Side-chain changes in a minibinder against a Paenarthrobacter MarR-type protein

A lone phenylalanine, set in a loop among arginines and small polar residues, was the most distinctive feature of the binding site. The target was an HTH marR-type domain-containing protein from Paenarthrobacter, possibly one domain of it, and the binder had 64 residues. All structures and binding outcomes here were computed rather than measured.

Target sequence: MGTMPRLVPPNSGWSDSLEIAIQCFGSGPKNMVIAFLQRNPNSFRSEIAEGTGLKAATLQNQIDHLLEWGVIESDIPTDKRGRGRASRYSADSERISLLLDALREYLLGADQLDK

Starting binder sequence: QPPMDEDDIVYEGIKIFREREGISREEAFRIGERAADILEERGIELTPETYIAAMDEAYAEARQ

A model of the two together, with the target as the first chain:
């Protein structure tokens, strides 16, 4: 596997935030999870699956990436997940806004407005 | 049929318990949190059956 799709942003001339934003907001499934959680905070994984129609394996991958990037949060710390506990998830609107700003500035050339 | 993971076991248990006991989603969630503590303290394996049994015990505690 000498060439792989980028799941962790390599340094390709983009900032870390921009690389995350492109991977996140360029993904239909990730957008579906975010949109659901904005409307339904503190949702169980099974509720997200029911609301989005995503299959379990696909949904788990989305949740894992979104958690890693801080786009969504779990109400249970990572080291306590499992052991008979089910996480509830919520979207982090401030984090999402910062990532959207990075994408917006890039796409619109607003980085040219630096004075 | 995919195997149930821990999140599925817990969610289904809370859902069954809510329907059976007629309590709120948030109350059932709190009972489920105590049920998890019971299983962990006793070293009991998480299964659909053991989770519901732990929820029964937790609920009985809460009503004292």
């Amino acid at each position: 596997m000498g060439t792989m799709p980028r799941l962790v942003p390599p340094n390709s001339g983009w900032s870390d935030s921009l690389e995350i934003a492109i991977q996140c907001f360029g993904s239909g499934p990730k957008n579906m999870v975010i949109a659901f959680l904005q409307r339904n905070p503190n949702s169980f994984r099974s509720e997200i699956a029911e609301g989005t129609g995503l299959k379990a394996a696909t949904l788990q991958n989305q949740i894992d990436h979104l958690l890693e990037w801080g786009v969504i949060e779990s109400d249970i710390p990572t080291d306590k997940r499992g052991r008979g506990r089910a996480s509830r998830y919520s979207a982090d609107s401030e984090r999402i806004s910062l990532l959207l700003d990075a994408l917006r500035e890039y796409l619109l050339g607003a980085d040219q407005l630096d004075k | 049929q995919p195997p149930m993971d821990e999140d599925d076991i817990v969610y289904e248990g809370i859902k069954i318990f809510r329907e059976r006991e007629g309590i709120s989603r948030e109350e059932a969630f709190r009972i489920g949190e105590r049920a998890a503590d019971i299983l962990e303290e006793r070293g009991i394996e998480l299964t659909p059956e053991t989770y519901i049994a732990a929820m029964d015990e937790a609920y009985a505690e809460a009503r004292q």

On the target, that phenylalanine, F44, preceded a helix bearing R45, S46, E47 and E50, and a loop from G82 to R88 completed the site. The binder's first helix lay against both parts, while its second mainly faced the loop. Every mutation below was made in the binder, and each variant was compared with the parent sequence, the best design up to that point.

The first variant, L46R, replaced a loop leucine that rested against target G84. Predicted affinity worsened, and no reliable bound arrangement emerged. An added positive charge may have been unwelcome beside target R83 and R85.

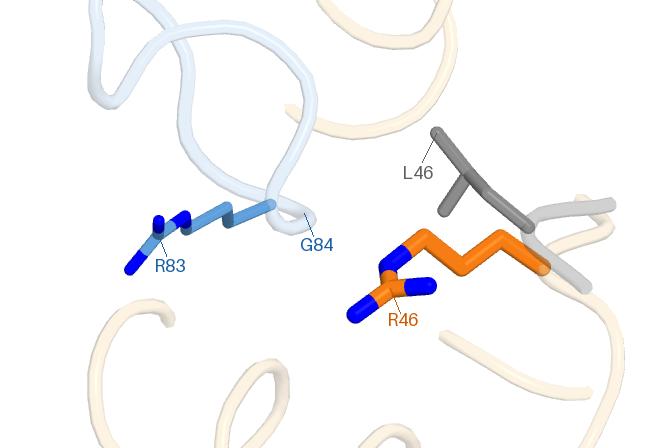
L46R near target R83 and G84, with the old side chain in gray, the new one in orange and target residues in blue. The close-ups each come from a single predicted structure, whose polar contacts are dashed; the text counts only contacts that most of the models share.

F29V shrank a residue of the second helix that lay against target F44 and R88. With this mutation, the binder was expected to bind more tightly. Valine kept both partners, so the contacts alone did not explain the gain, although a compact side chain may have fitted between them more easily. F29V entered the parent sequence.

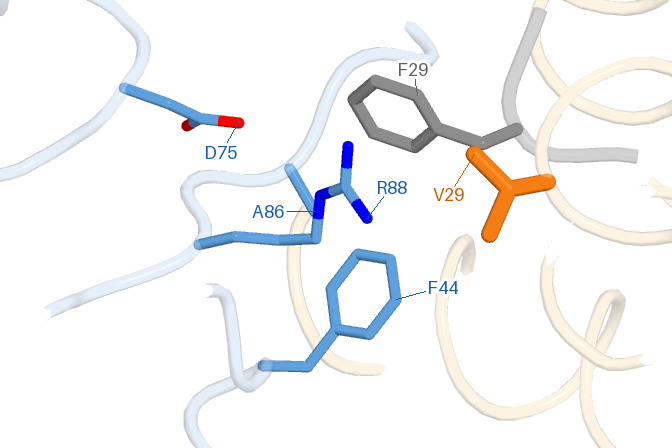
F29V with target F44, D75, A86 and R88.

I44L altered a loop residue that had no persistent contact with the target. The mutation did not move predicted binding. Leucine also stayed clear of the target, and the parent sequence was retained.

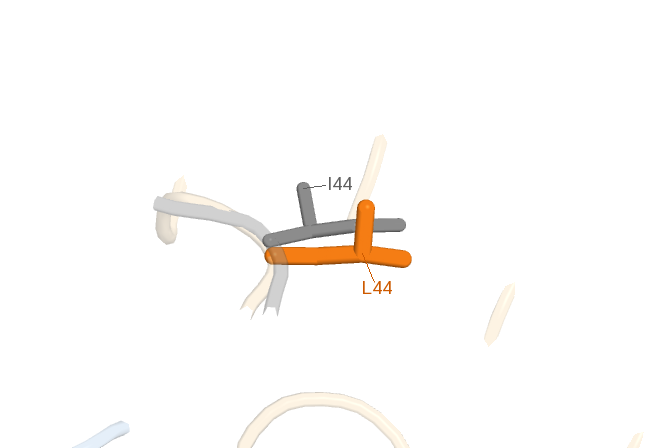
I44L, with no target residue near enough to be drawn.

I14T and L46A together reduced the side chains resting on target F44 and G84, respectively. For this pair, the model expected binding to hold. Both new residues only grazed their partners, and binder Y11 lost its packing on target F44. However, binder E6 and D7 gained backbone hydrogen bonds to target G84 and R45, and D7 also paired with the charge of R45, which may have compensated. Neither mutation was kept.

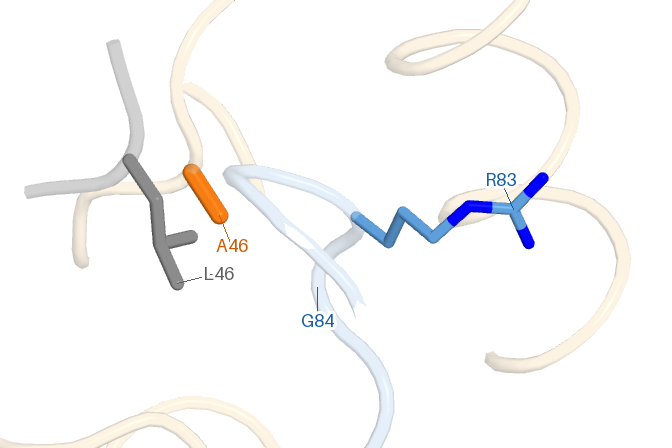
L46A, one of the two mutations, with target R83 and G84.

D7L placed a leucine in the first helix, where aspartate had lain against target R45 and A86. Predicted affinity worsened sharply, and the binder had no dependable placement. The likely cause was the loss of a carboxylate in surroundings rich in arginine.

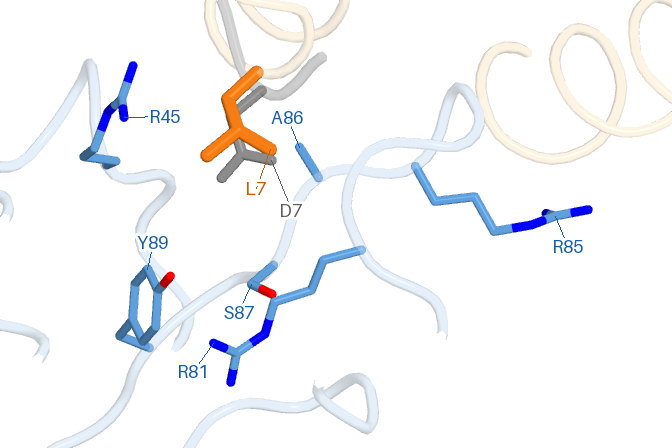
D7L among target R45, R81, R85, A86, S87 and Y89.

D7Y replaced the same aspartate, beside target R45 and A86, with tyrosine. The binder was expected to bind far less tightly, and again no reliable complex emerged. A hydroxyl on a bulky ring was apparently no substitute for the acid. D7 stayed in the parent sequence.

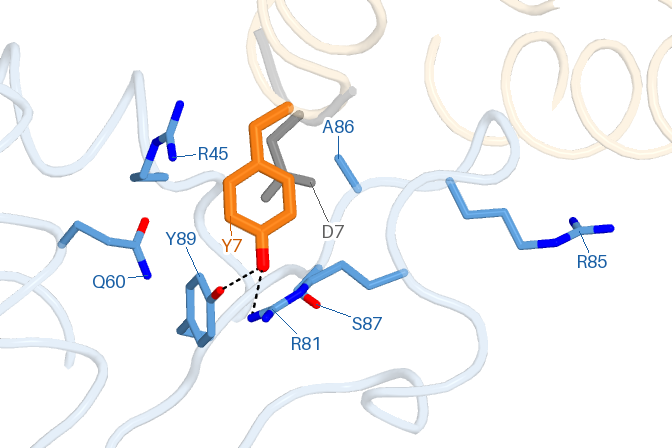
D7Y among target R45, Q60, R81, R85, A86, S87 and Y89.

D8E lengthened an acid that formed a salt bridge with target R45, while E33D shortened one that, in the current parent sequence, had no steady partner. The pair improved predicted binding. E8 kept the bridge to R45, and D33 formed one with target R88. Binder E26 lost its own bridge to R88, and binder R25 no longer sat close to that like charge. A better arrangement of charges around R88 was a plausible reason, but neither mutation could be credited alone. Both were carried forward.

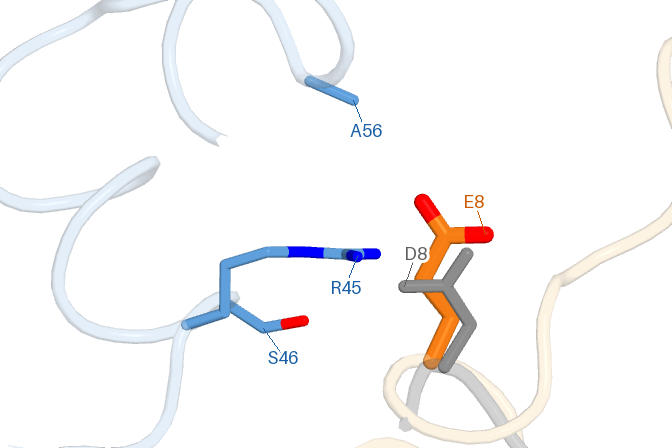
D8E, one of the two mutations, with target R45, S46 and A56.

E8L exchanged the glutamate paired with target R45 for leucine. The model expected binding to fall. Leucine merely brushed target R45 and S46, and binder Y11 lost its packing on target F44 and E50. Binder D7 left target A86 and gained hydrogen bonds to R45 and S46, which apparently did not make up for the missing salt bridge. E8 was retained.

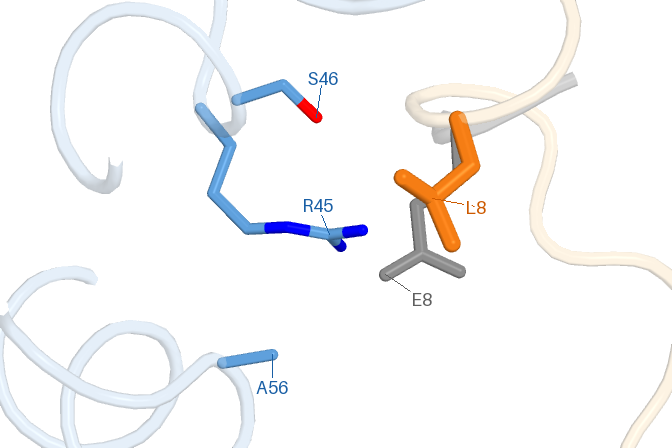
E8L with target R45, S46 and A56.

R25I removed an arginine that hydrogen-bonded to the backbone of target N42 and formed a salt bridge with target E47. Predicted affinity was maintained. Isoleucine made only glancing contact with target F44 and R88, binder Y11 lost its hold on target E50, and binder D7 left target A86. Binder E26 regained its bridge to R88, perhaps offsetting these losses. The arginine's contacts thus appeared dispensable, but the parent sequence was unchanged.

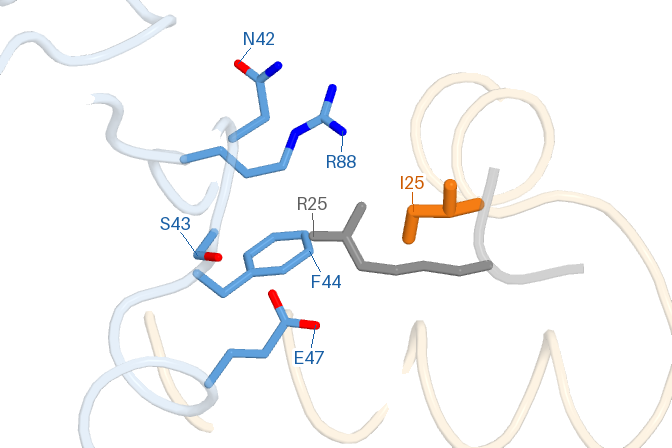
R25I with target N42, S43, F44, E47 and R88.

A36D introduced an acid where an alanine of the second helix sat against target G84 and R85. The binder was expected to bind much less tightly, and no bound position could be assigned with confidence. Despite the nearby arginines, a carboxylate pressed against the loop backbone would probably have shed water without finding a suitable partner. The mutation was discarded.

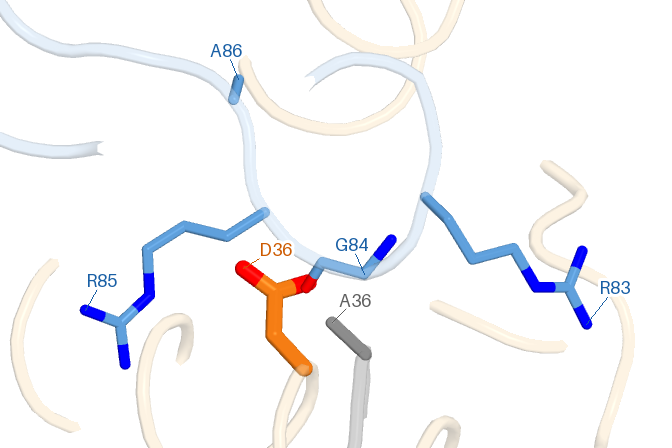
A36D with target R83, G84, R85 and A86.

D7E lengthened the aspartate that now packed only on target A86. It left predicted binding about where it was. Glutamate kept that contact, packed on target R45 and S46, formed a salt bridge with R45 and hydrogen-bonded to both the side chain and backbone of S46. The added contacts brought no clear gain, and D7 was kept. Set beside leucine and tyrosine, this result suggested that the negative charge mattered more than its exact reach.

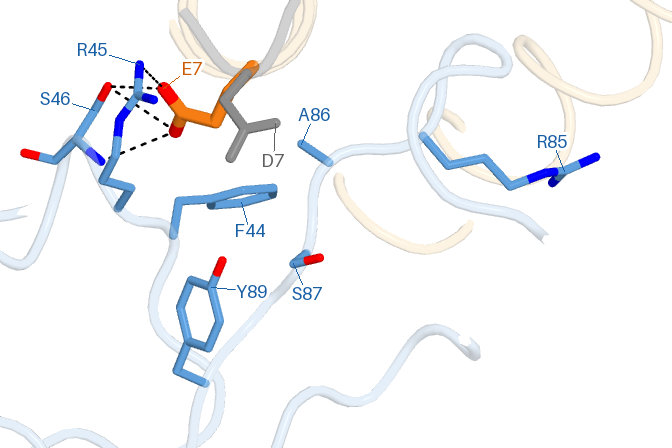
D7E with target F44, R45, S46, R85, A86, S87 and Y89.

Y11E was combined with R25N. The tyrosine had lain across target F44, S46, E47 and E50 and hydrogen-bonded to E50, while the arginine had engaged target N42 and E47. For this variant, the model expected binding to fall. E11 packed on target F44 and A86 and hydrogen-bonded to R45 and S46, whereas N25 scarcely reached the target. Binder V29 lost target F44, and the bridge to target R88 passed from binder D33 to E26. Since R25I had been tolerated, replacing the ring with an acid near target E47 and E50 was the likelier cause, though it was not tested alone. Neither mutation was kept.

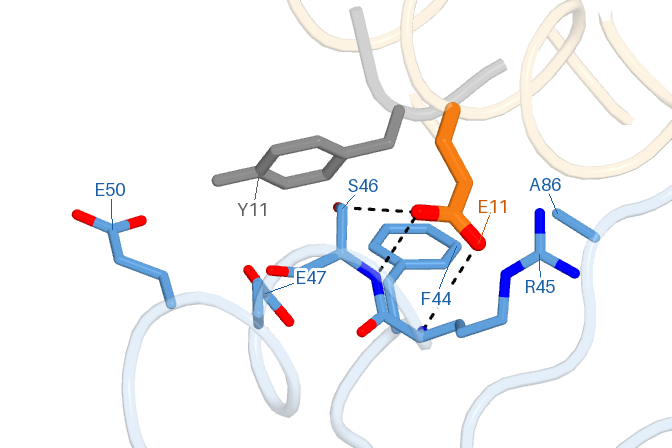
Y11E, one of the two mutations, with target F44, R45, S46, E47, E50 and A86.

E45P changed a glutamate in the binder's loop that had no lasting target contact. Predicted affinity improved. Proline did not contact the target either, but binder D7 left target A86 and gained hydrogen bonds to the backbone of target R45 and S46 and to the S46 side chain. Binder A36 lost its packing on target G84. Proline restricts the backbone, so a stiffer loop may have altered how the binder sat, although the contacts did not establish this. E45P joined the parent sequence.

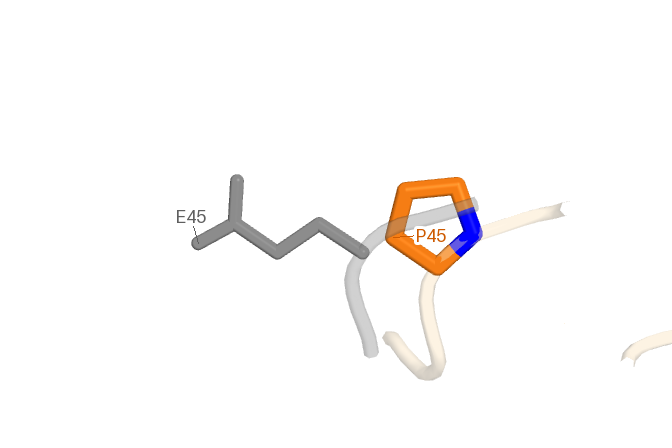
E45P, with no target residue near enough to be drawn.

E19A removed an acid in the first helix that had no steady partner on the target. The binder was expected to bind just as tightly. Alanine likewise stayed out of the interface, and the mutation was not adopted.

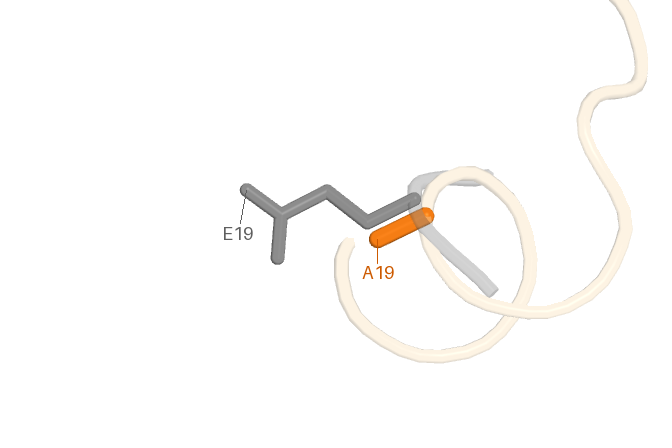
E19A, with no target residue within drawing distance.

I14A and L46V trimmed the residues lying on target F44 and G84, respectively. The pair impaired predicted binding. V46 packed on target R83 and G84, and binder A36 regained G84, but A14 no longer reached F44. Binder Y11 lost its packing on target E50, and binder K15 lost a salt bridge to that residue. Uncovering F44 and loosening the grip on E50 may both have contributed. The earlier I14T and L46A pair had been tolerated, but in a different parent sequence, so the two positions could not be disentangled. Neither mutation was kept.

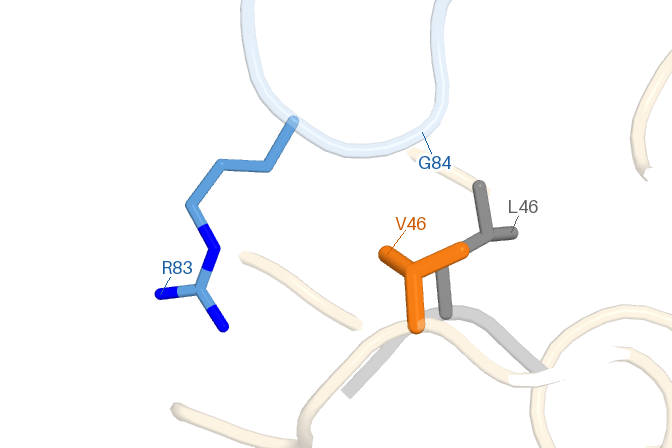
L46V, one of the two mutations, with target R83 and G84.

E6Q neutralized a glutamate that hydrogen-bonded to the backbone of target G84, and A36W enlarged the alanine against target R85. The model expected binding to fall. Q6 only skimmed the target loop, while W36 packed on G84 and R85, and binder D33 gained a bridge to R85. Binder Y11 packing and the K15 bridge at target E50 were lost, as was the contact of binder V29 with target F44. The large ring may have displaced the binder, or the lost hydrogen bond may have been responsible. The variant was set aside.

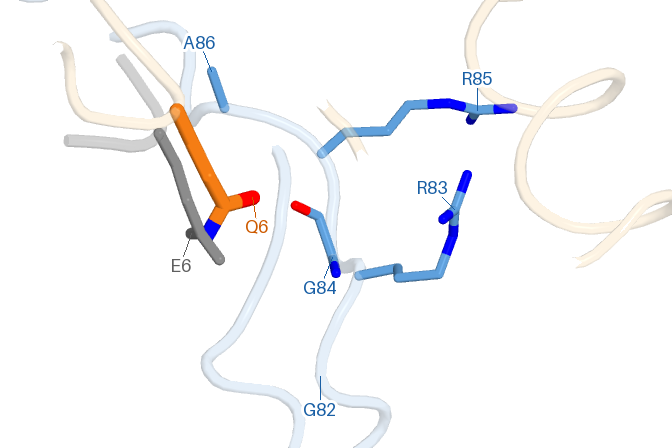
E6Q, one of the two mutations, with target G82, R83, G84, R85 and A86.

L46F put an aromatic ring in place of the leucine on target G84, and P48L replaced a proline of the third helix that had no steady target contact. Predicted affinity worsened. F46 still packed on G84 and L48 stayed off the target, but binder Y11 packing and the K15 bridge at target E50 were again lost. Either mutation could have shifted the binder, and neither was adopted.

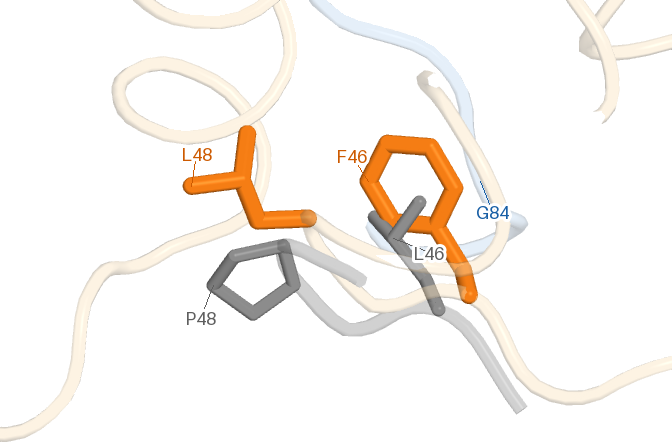
L46F and P48L with target G84.

R18Q, at a first-helix position without steady target contact, was paired with L46F, again at the leucine on target G84. The binder was expected to bind less tightly. Q18 made no lasting contact and F46 stayed on G84, while binder D7 gained packing on target S46 and binder Y11 lost it on target E50. The similar result in both L46F variants suggested that the ring was a poor fit, although it was never tested alone. The parent sequence stood.

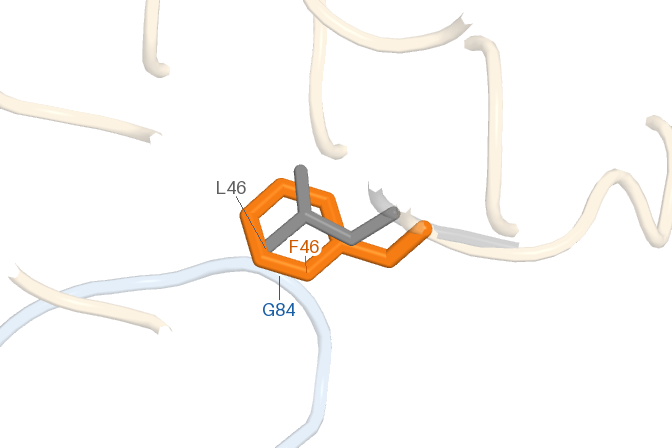
L46F, one of the two mutations, with target G84.

E19A was paired with M55L in the third helix, and neither original residue had a persistent target contact. The pair did not move predicted binding. Both replacements also remained outside the interface, and neither was carried forward.

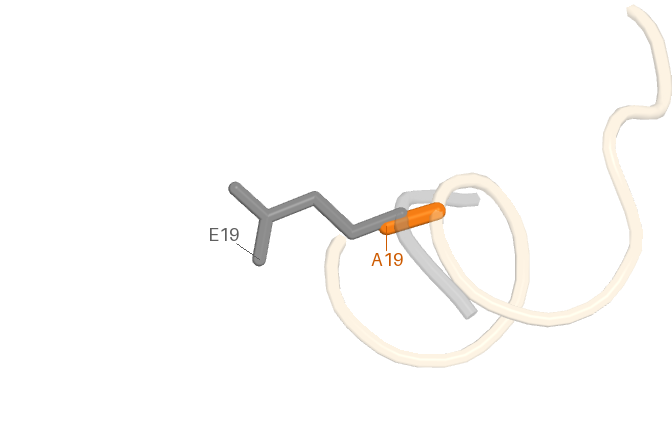
E19A, one of the two mutations, with no target residue near enough to be drawn.

The best design overall carried D8E, F29V, E33D and E45P. It was predicted to bind far better than the starting binder, and its interface was modelled with confidence.

Final binder sequence: QPPMDEDEIVYEGIKIFREREGISREEAVRIGDRAADILEERGIPLTPETYIAAMDEAYAEARQ

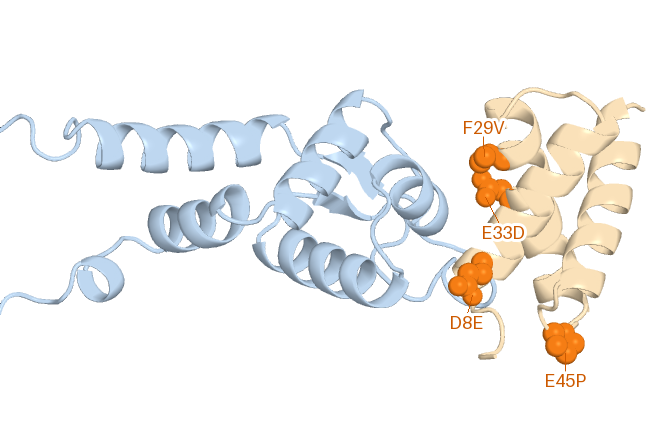
The whole final complex, with the target in pale blue, the binder in pale orange and the side chains that differ from the start as orange spheres.

Overall, the predictions favored acids facing the target's arginines. Binder D5, D7 and E8 surrounded target R45, D33 paired with target R88, and D37 and E40 engaged target R85, with E40 also reaching R83. Among these, the evidence was strongest at position 7, which accepted either acid but neither leucine nor tyrosine, and at position 8, where glutamate outperformed leucine.

Around target F44, the predictions favored modest nonpolar side chains, with binder V10, I14 and V29 in contact and valine preferred to phenylalanine at position 29. Binder Y11 and K15 held target E50, and several variants with weaker predicted binding lost contact there, although R25I did so without penalty. Along target G84 and R85, the favored binder residues were E6 for its backbone hydrogen bond, a small alanine at 36 and leucine at 46, with proline preferred at 45 in the binder's loop. The predictions argued against an acid at 36 or an arginine at 46 and, less certainly because other mutations accompanied them, against an acid at 11, alanine at 14 or an aromatic ring at 36 or 46.